Mutating a minibinder against an HxlR-family regulator

The target was an HxlR-family transcriptional regulator from Actinomycetes. Its binding site combined an arginine-rich helical surface with neighbouring strands and a proline-containing loop.

Target sequence: MRSSVEDAPEYCAIEFAMEVLGGRWKLAILKQLVSGTHRFGELRRALPGITQRMLTRQLRELEADGLVTRTVHREVPPRVEYALTDVGRSLDAITAQLDTWGRWYQETVRRTPAAGAGAEPAGTGSHSVVRISS

Starting minibinder, 78 residues: SNEALERLLGEIARMDPAERGRYVDGLTEYLEERRRRGDPDDDDADDAFLYLLFIVEALPEHLSDAQRERVLRALAAP

The two are predicted to dock like this:
């Protein structure tokens, strides 16, 4: 999680949201968990390029922020699963909109970068770009 | 925090040192063996990785320096 924004007297709510959701992986993890509970390895495989160390860190931060819950089942070794909390599930619409916008951006800008830079998808409510950094 | 994980960690902390050493060594050997098989889809290897990580982070004072070093080496592999 990046430095706190609470020290600024005139910060906006979107800066709070980015403090919680920012980075390369958090929204992608939350999107995977929309479909249900995942074992740690299932999440790792669903997110190409993420390492065990990075996934562990991201999940701990999401847990600490109340978006994800961890369940440990007493097996040998213990089976570890992750799911969205109610708070985490409240982000389902946001992740869906970001996914829609991201697909549009890839298809438009990547295919014709100069021609597509100013175009937006018709008929969507998409108004903003969220830059996810790690 | 997870109640089941807290109970498991507490059980390990209450083991005598010899029993705890065998338990942790056994888990470490389990992870190493599964990695040697080379299956990238091995969920049990991923779970063993996590459990050892939780143990070394929660119970550093319950492991000898040698045990901790072995676990950390196993966790650092791929």
């Amino acid at each position: 999680m990046r430095s706190s924004v609470e020290d600024a007297p005139e910060y906006c709510a979107i800066e709070f949201a980015m403090e919680v959701l920012g980075g390369r992986w958090k929204l992608a993890i939350l999107k995977q968990l929309v479909s249900g509970t995942h074992r740690f390895g299932e999440l790792r495989r669903a997110l190409p390029g993420i390492t065990q160390r990075m996934l562990t860190r991201q999940l701990r931060e999401l847990e600490a922020d109340g978006l994800v819950t961890r369940t440990v089942h007493r097996e040998v070794p213990p089976r570890v699963e992750y799911a969205l909390t109610d708070v985490g599930r409240s982000l389902d619409a946001i992740t869906a909109q970001l996914d829609t916008w991201g697909r549009w951006y890839q298809e438009t800008v990547r295919r014709t970068p100069a021609a597509g830079a100013g175009a937006e998808p018709a008929g969507t409510g998409s108004h903003s770009v969220v830059r996810i950094s790690s | 925090s997870n109640e089941a994980l807290e109970r498991l960690l507490g059980e390990i902390a209450r083991m005598d040192p010899a029993e705890r050493g065998r338990y942790v060594d056994g888990l470490t050997e389990y992870l190493e063996e599964r990695r040697r098989r080379g299956d990238p889809d091995d969920d049990d290897a991923d779970d063993a990785f996590l459990y050892l990580l939780f143990i070394v982070e929660a119970l550093p004072e319950h492991l000898s320096d040698a045990q901790r070093e072995r676990v950390l080496r196993a966790l650092a592999a791929p």

The binder's third helix lay across the site, with its acidic beginning near target Arg39, Arg44 and Arg45, while its first helix met target Val72 and Arg74. All structures and outcomes described here were computed, and none was measured in the laboratory. Each round made one mutation in the best design so far, called the baseline.

1. P78N replaced the binder's terminal proline, which had no steady contact with the target. Predicted affinity was essentially unchanged, and the starting design remained the baseline. The asparagine also found no lasting partner, probably because it lay too far from the site.

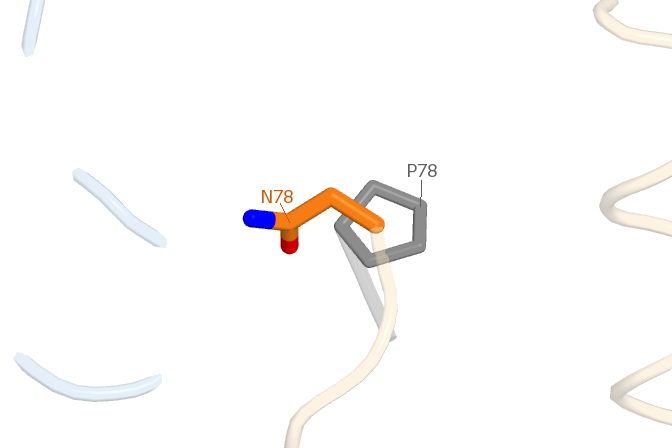
P78N is shown with the old side chain in gray and the new in orange; target residues, blue in close-ups, are too distant to appear here. Throughout, dashed lines are the polar contacts of just the one model drawn; the text counts only contacts that most of the models share.

2. A4V enlarged a first-helix alanine that rested against target Val72. The result was a predicted gain, and this variant became the baseline. Valine kept that contact and also reached target Arg74, suggesting that its branched side chain filled space the methyl group had left open.

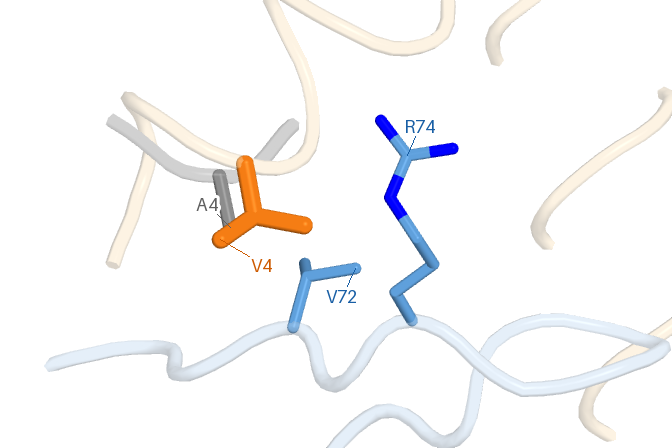
A4V is shown beside target Val72 and Arg74.

3. F54H put histidine in place of a third-helix phenylalanine that packed against target Arg70. Predicted binding was weaker, so Phe54 stayed. Histidine exchanged the packing for a hydrogen bond to Arg70, which may not have compensated for its smaller, more polar ring.

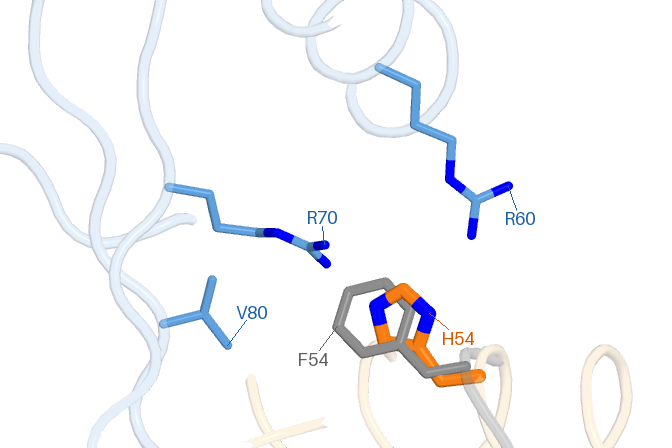
F54H is shown with target Arg60, Arg70 and Val80.

4. L53R introduced a charge on the third helix, where leucine had touched target Thr56. Predicted affinity decreased sharply, and the mutation was discarded. The binder's new arginine lost that contact and sat close to the target's own Arg53, so repulsion probably compounded the loss of packing.

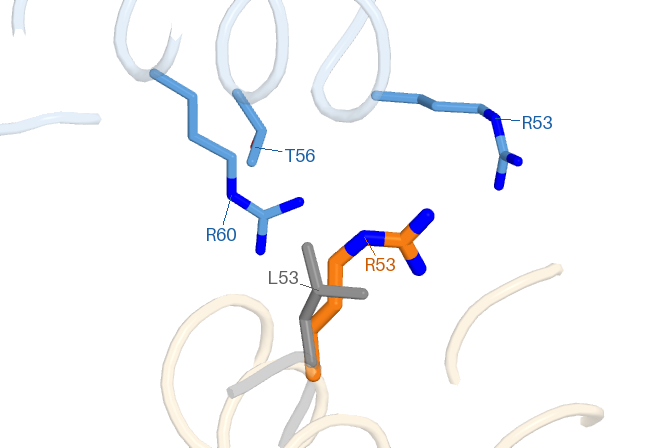
L53R is shown with target Arg53, Thr56 and Arg60.

5. D44N neutralized an aspartate, early in the third helix, that formed a salt bridge with target Arg39 and touched target Pro77. The predicted effect was neutral, and the baseline stood. Asparagine retained only the proline contact, implying that this salt bridge contributed little on balance.

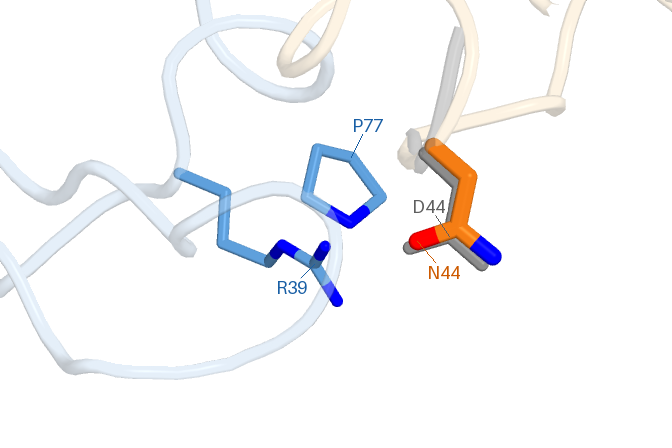
D44N is shown with target Arg39 and Pro77.

6. D41Y altered the loop before the third helix, where aspartate both lay against target Arg45 and paired with its charge. Predicted binding was about the same, and Asp41 was kept. Tyrosine still packed against Arg45, so contact with the ring may have offset the missing salt bridge.

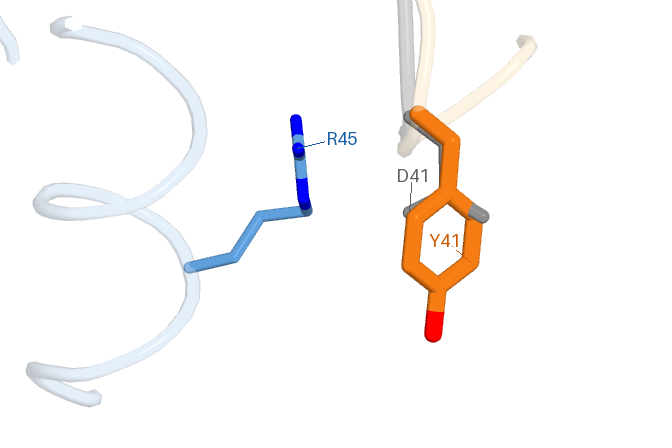
D41Y is shown next to target Arg45.

7. D41W replaced the same partner of target Arg45 with tryptophan. A large predicted loss ruled it out. The variant could not be placed on the target with confidence, leaving no reliable contacts to explain the result. Since tyrosine had been tolerated, the greater bulk of tryptophan was a possible cause, whereas loss of charge alone was unlikely.

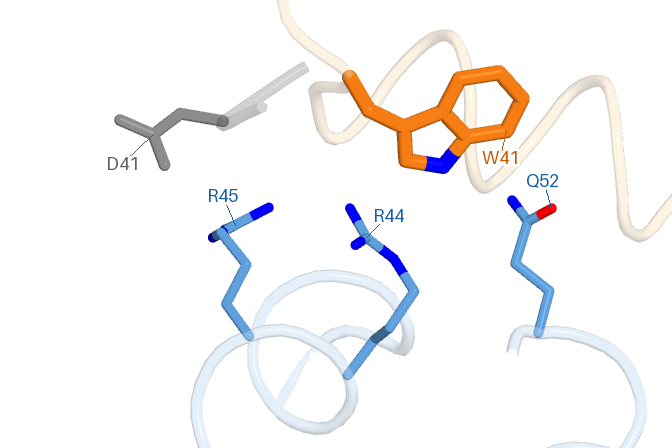
D41W is overlaid on the earlier design's pose, with target Arg44, Arg45 and Gln52.

8. D47Y removed a third-helix aspartate that formed a salt bridge with target Arg39 and touched target Pro77, Pro78 and Arg79. The predicted effect was strongly negative, and Asp47 stayed. Tyrosine extended the packing to target Val80 but gave up the salt bridge. Nearby, binder Asp44 lost its bridge to Arg39, binder Asp43 gained one, and binder Asp46 lost contact with target Gly41. The added packing apparently could not repay this disturbance of the acidic cluster.

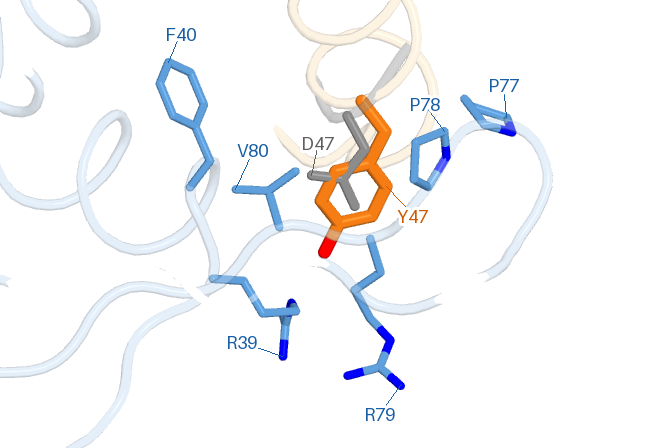
D47Y is shown among target Arg39, Phe40, Pro77, Pro78, Arg79 and Val80.

9. F49W enlarged a third-helix aromatic residue that leaned on target Gln52. Predicted affinity increased, and Trp49 joined Val4 in the baseline. Tryptophan contacted target Phe40, Gln52 and Arg53 and hydrogen-bonded to Gln52, which lost its bond to binder Arg35. Binder Asp43 also gained a hydrogen bond to the backbone of target Glu42. The indole probably suited this mixed surface by offering both a broad face and a polar NH group.

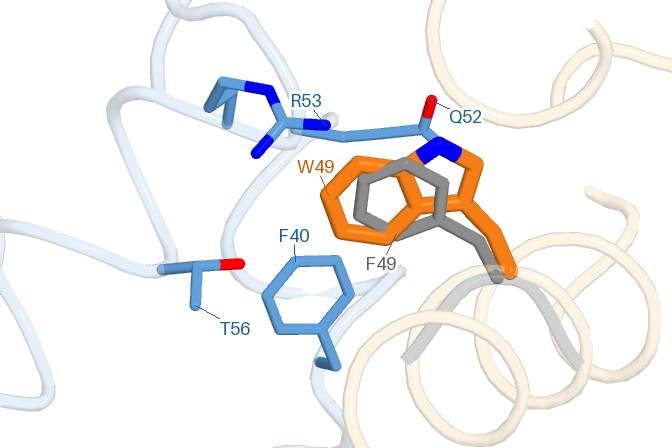
F49W is shown with target Phe40, Gln52, Arg53 and Thr56.

10. W49N substituted a small amide for the tryptophan spanning target Phe40, Gln52 and Arg53. Predicted binding was far weaker, and Trp49 was retained. Asparagine still touched and hydrogen-bonded to Gln52 but reached neither of the others. Binder Asp46 also lost packing against target Phe40 and Arg44, although it gained a salt bridge with target Arg45. Hydrogen bonding alone thus seemed a poor substitute for an aromatic surface.

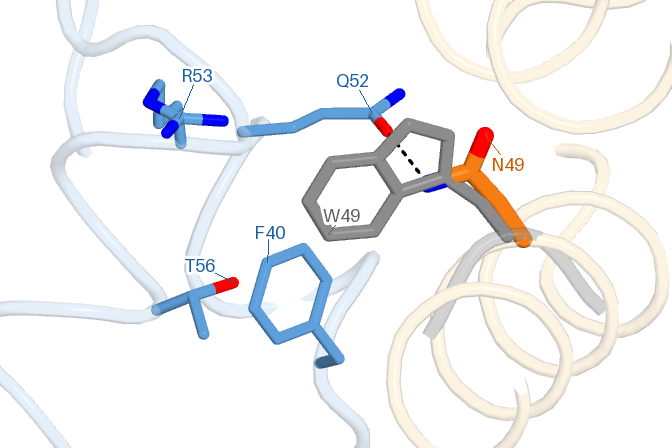
W49N is shown with target Phe40, Gln52, Arg53 and Thr56.

11. D42E lengthened an acidic loop residue that only grazed target Arg45. The mutation was expected to reduce affinity and was dropped. Glutamate's contact was equally marginal and did not explain the loss. A shift in the binder's seating was possible: its Tyr30 and Asp47 parted from target Pro77 and Arg79, respectively, while its Asp41 backbone gained a hydrogen bond to Arg45.

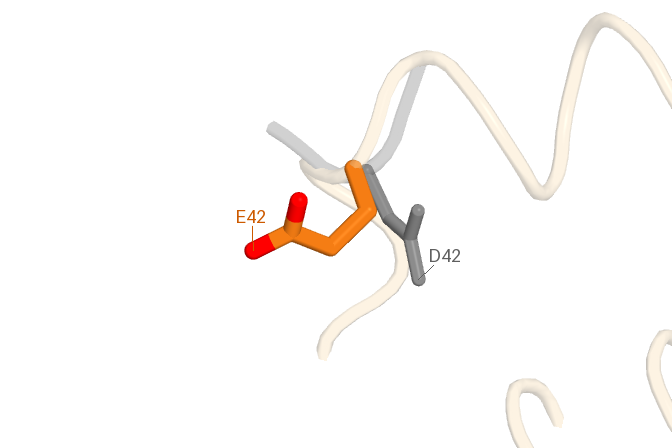
D42E is shown with no target residue near enough to be drawn.

12. Y51E placed an acid on the third helix, where tyrosine had rested on target Pro78. The predicted loss was large, so the baseline kept Tyr51. Glutamate still touched the proline, but binder Trp49 lost its contact with target Phe40 and its hydrogen bond to target Gln52, and binder Asp46 stopped packing against target Arg44. Aromatic rings pair well with proline, and this one may have helped to position the whole helix.

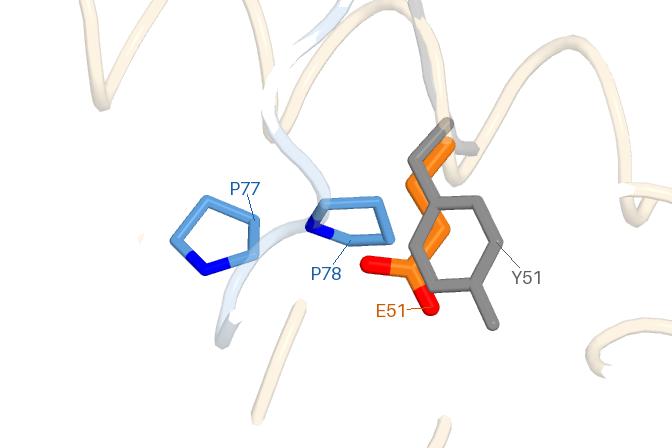
Y51E is shown beside target Pro77 and Pro78.

13. D46N neutralized a third-helix aspartate nestled against target Phe40, Gly41 and Arg44, with a salt bridge to Arg44 and a hydrogen bond to target Gln52. Predicted affinity decreased, and Asp46 stayed. Asparagine kept only the Gly41 contact, and the hydrogen bonds from binder Asp43 and Trp49 to the target also disappeared. The carboxylate therefore appeared to organize the surrounding polar network.

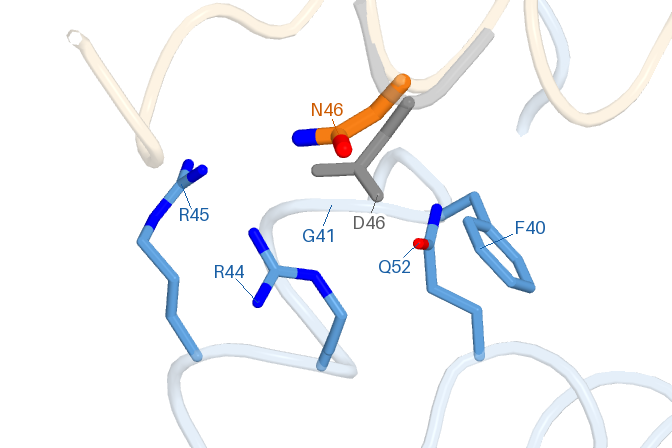
D46N is shown among target Phe40, Gly41, Arg44, Arg45 and Gln52.

14. D41N removed the charge from the loop aspartate paired with target Arg45. No appreciable change in affinity was predicted, and the baseline held. Asparagine lay against Arg45 and hydrogen-bonded to it, again suggesting that the salt bridge was replaceable.

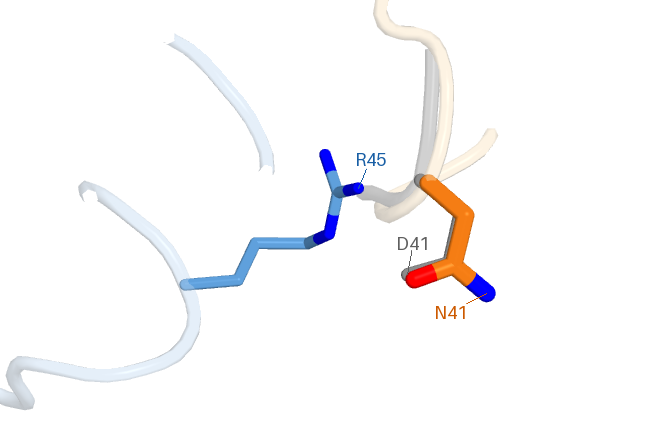
D41N is shown next to target Arg45.

15. R7K exchanged basic residues at a first-helix position that scarcely reached target Arg74. The predicted effect was negligible, so Arg7 remained. Lysine was just as peripheral, which probably explained why the exchange mattered so little.

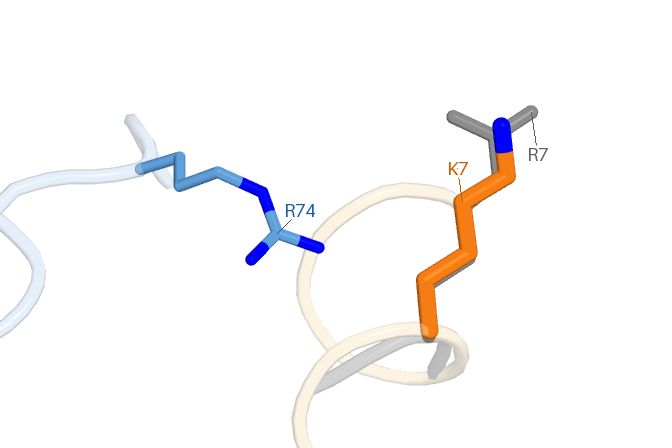
R7K is shown near target Arg74.

16. D44N was tried again, now alongside Trp49, with the aspartate still bridging to target Arg39 and touching target Pro77. Predicted affinity once more held level, and the mutation was not adopted. This time asparagine hydrogen-bonded to Arg39 as well as touching Pro77, further evidence that a neutral amide could serve here.

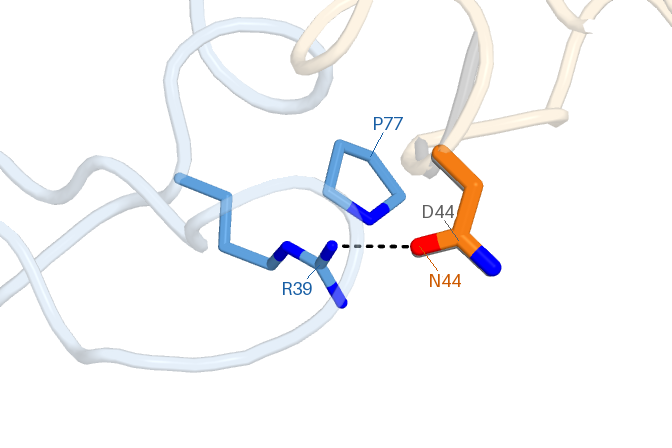
D44N is shown with target Arg39 and Pro77.

17. L27F enlarged a second-helix leucine that only brushed target Pro77. There was neither a predicted gain nor a loss, and Leu27 stayed. Phenylalanine settled against target Val76 and Pro77, but extra contact at this edge of the interface apparently added little.

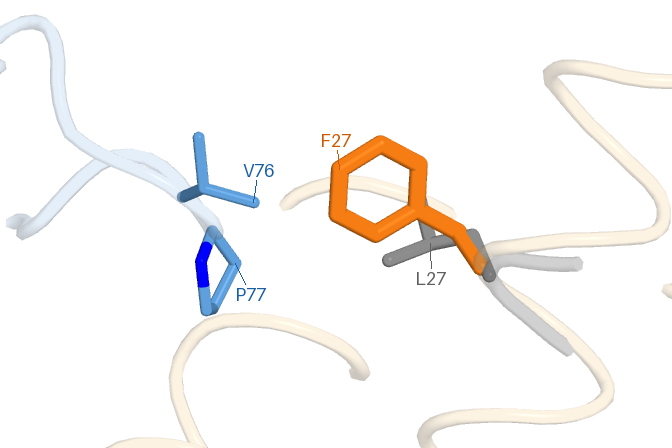
L27F is shown with target Val76 and Pro77.

18. F54Y added a hydroxyl to the ring lying against target Arg70. Predicted binding was comparable, leaving the baseline unchanged. Like histidine, tyrosine traded packing for a hydrogen bond to Arg70, so that contact did not distinguish their outcomes. Keeping the larger, six-membered ring may have made the difference.

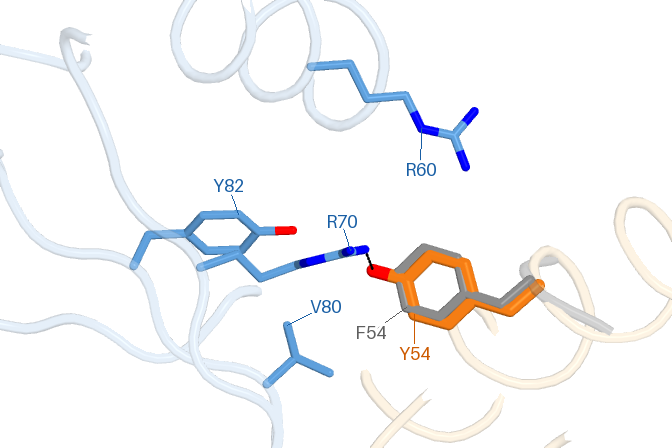
F54Y is shown with target Arg60, Arg70, Val80 and Tyr82.

The best design was the baseline established in round 9, carrying A4V and F49W. Its predicted binding was far stronger than that of the starting design, and its interface was modelled with confidence.

Final sequence: SNEVLERLLGEIARMDPAERGRYVDGLTEYLEERRRRGDPDDDDADDAWLYLLFIVEALPEHLSDAQRERVLRALAAP

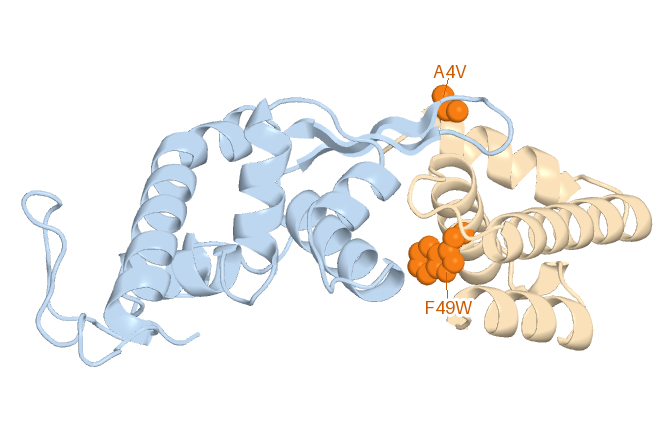
The final complex is shown with the target in pale blue, the binder in pale orange and the side chains from A4V and F49W as orange spheres.

For this target, the predictions favored a binder whose third helix presented acids to the arginine cluster and large side chains to the adjoining surface. Binder positions 46 and 47 did best as aspartates, facing target Arg44 and Arg39, although only a bulky replacement was tried at 47. Position 49 favored tryptophan against target Phe40, Gln52 and Arg53, position 51 tyrosine against target Pro78, and position 53 leucine against target Thr56. Phenylalanine or tyrosine suited position 54 beside target Arg70. On the first helix, valine was preferred to alanine at position 4, where it reached both target Val72 and Arg74.

The charges at binder positions 41 and 44 appeared individually dispensable, and the mutations at 7, 27 and 78 made little difference. The predictions argued against a positive charge at binder position 53, smaller polar replacements for the rings at 49, 51 and 54, neutralizing Asp46, tyrosine at 47, and tryptophan at 41 or glutamate at 42 in the loop.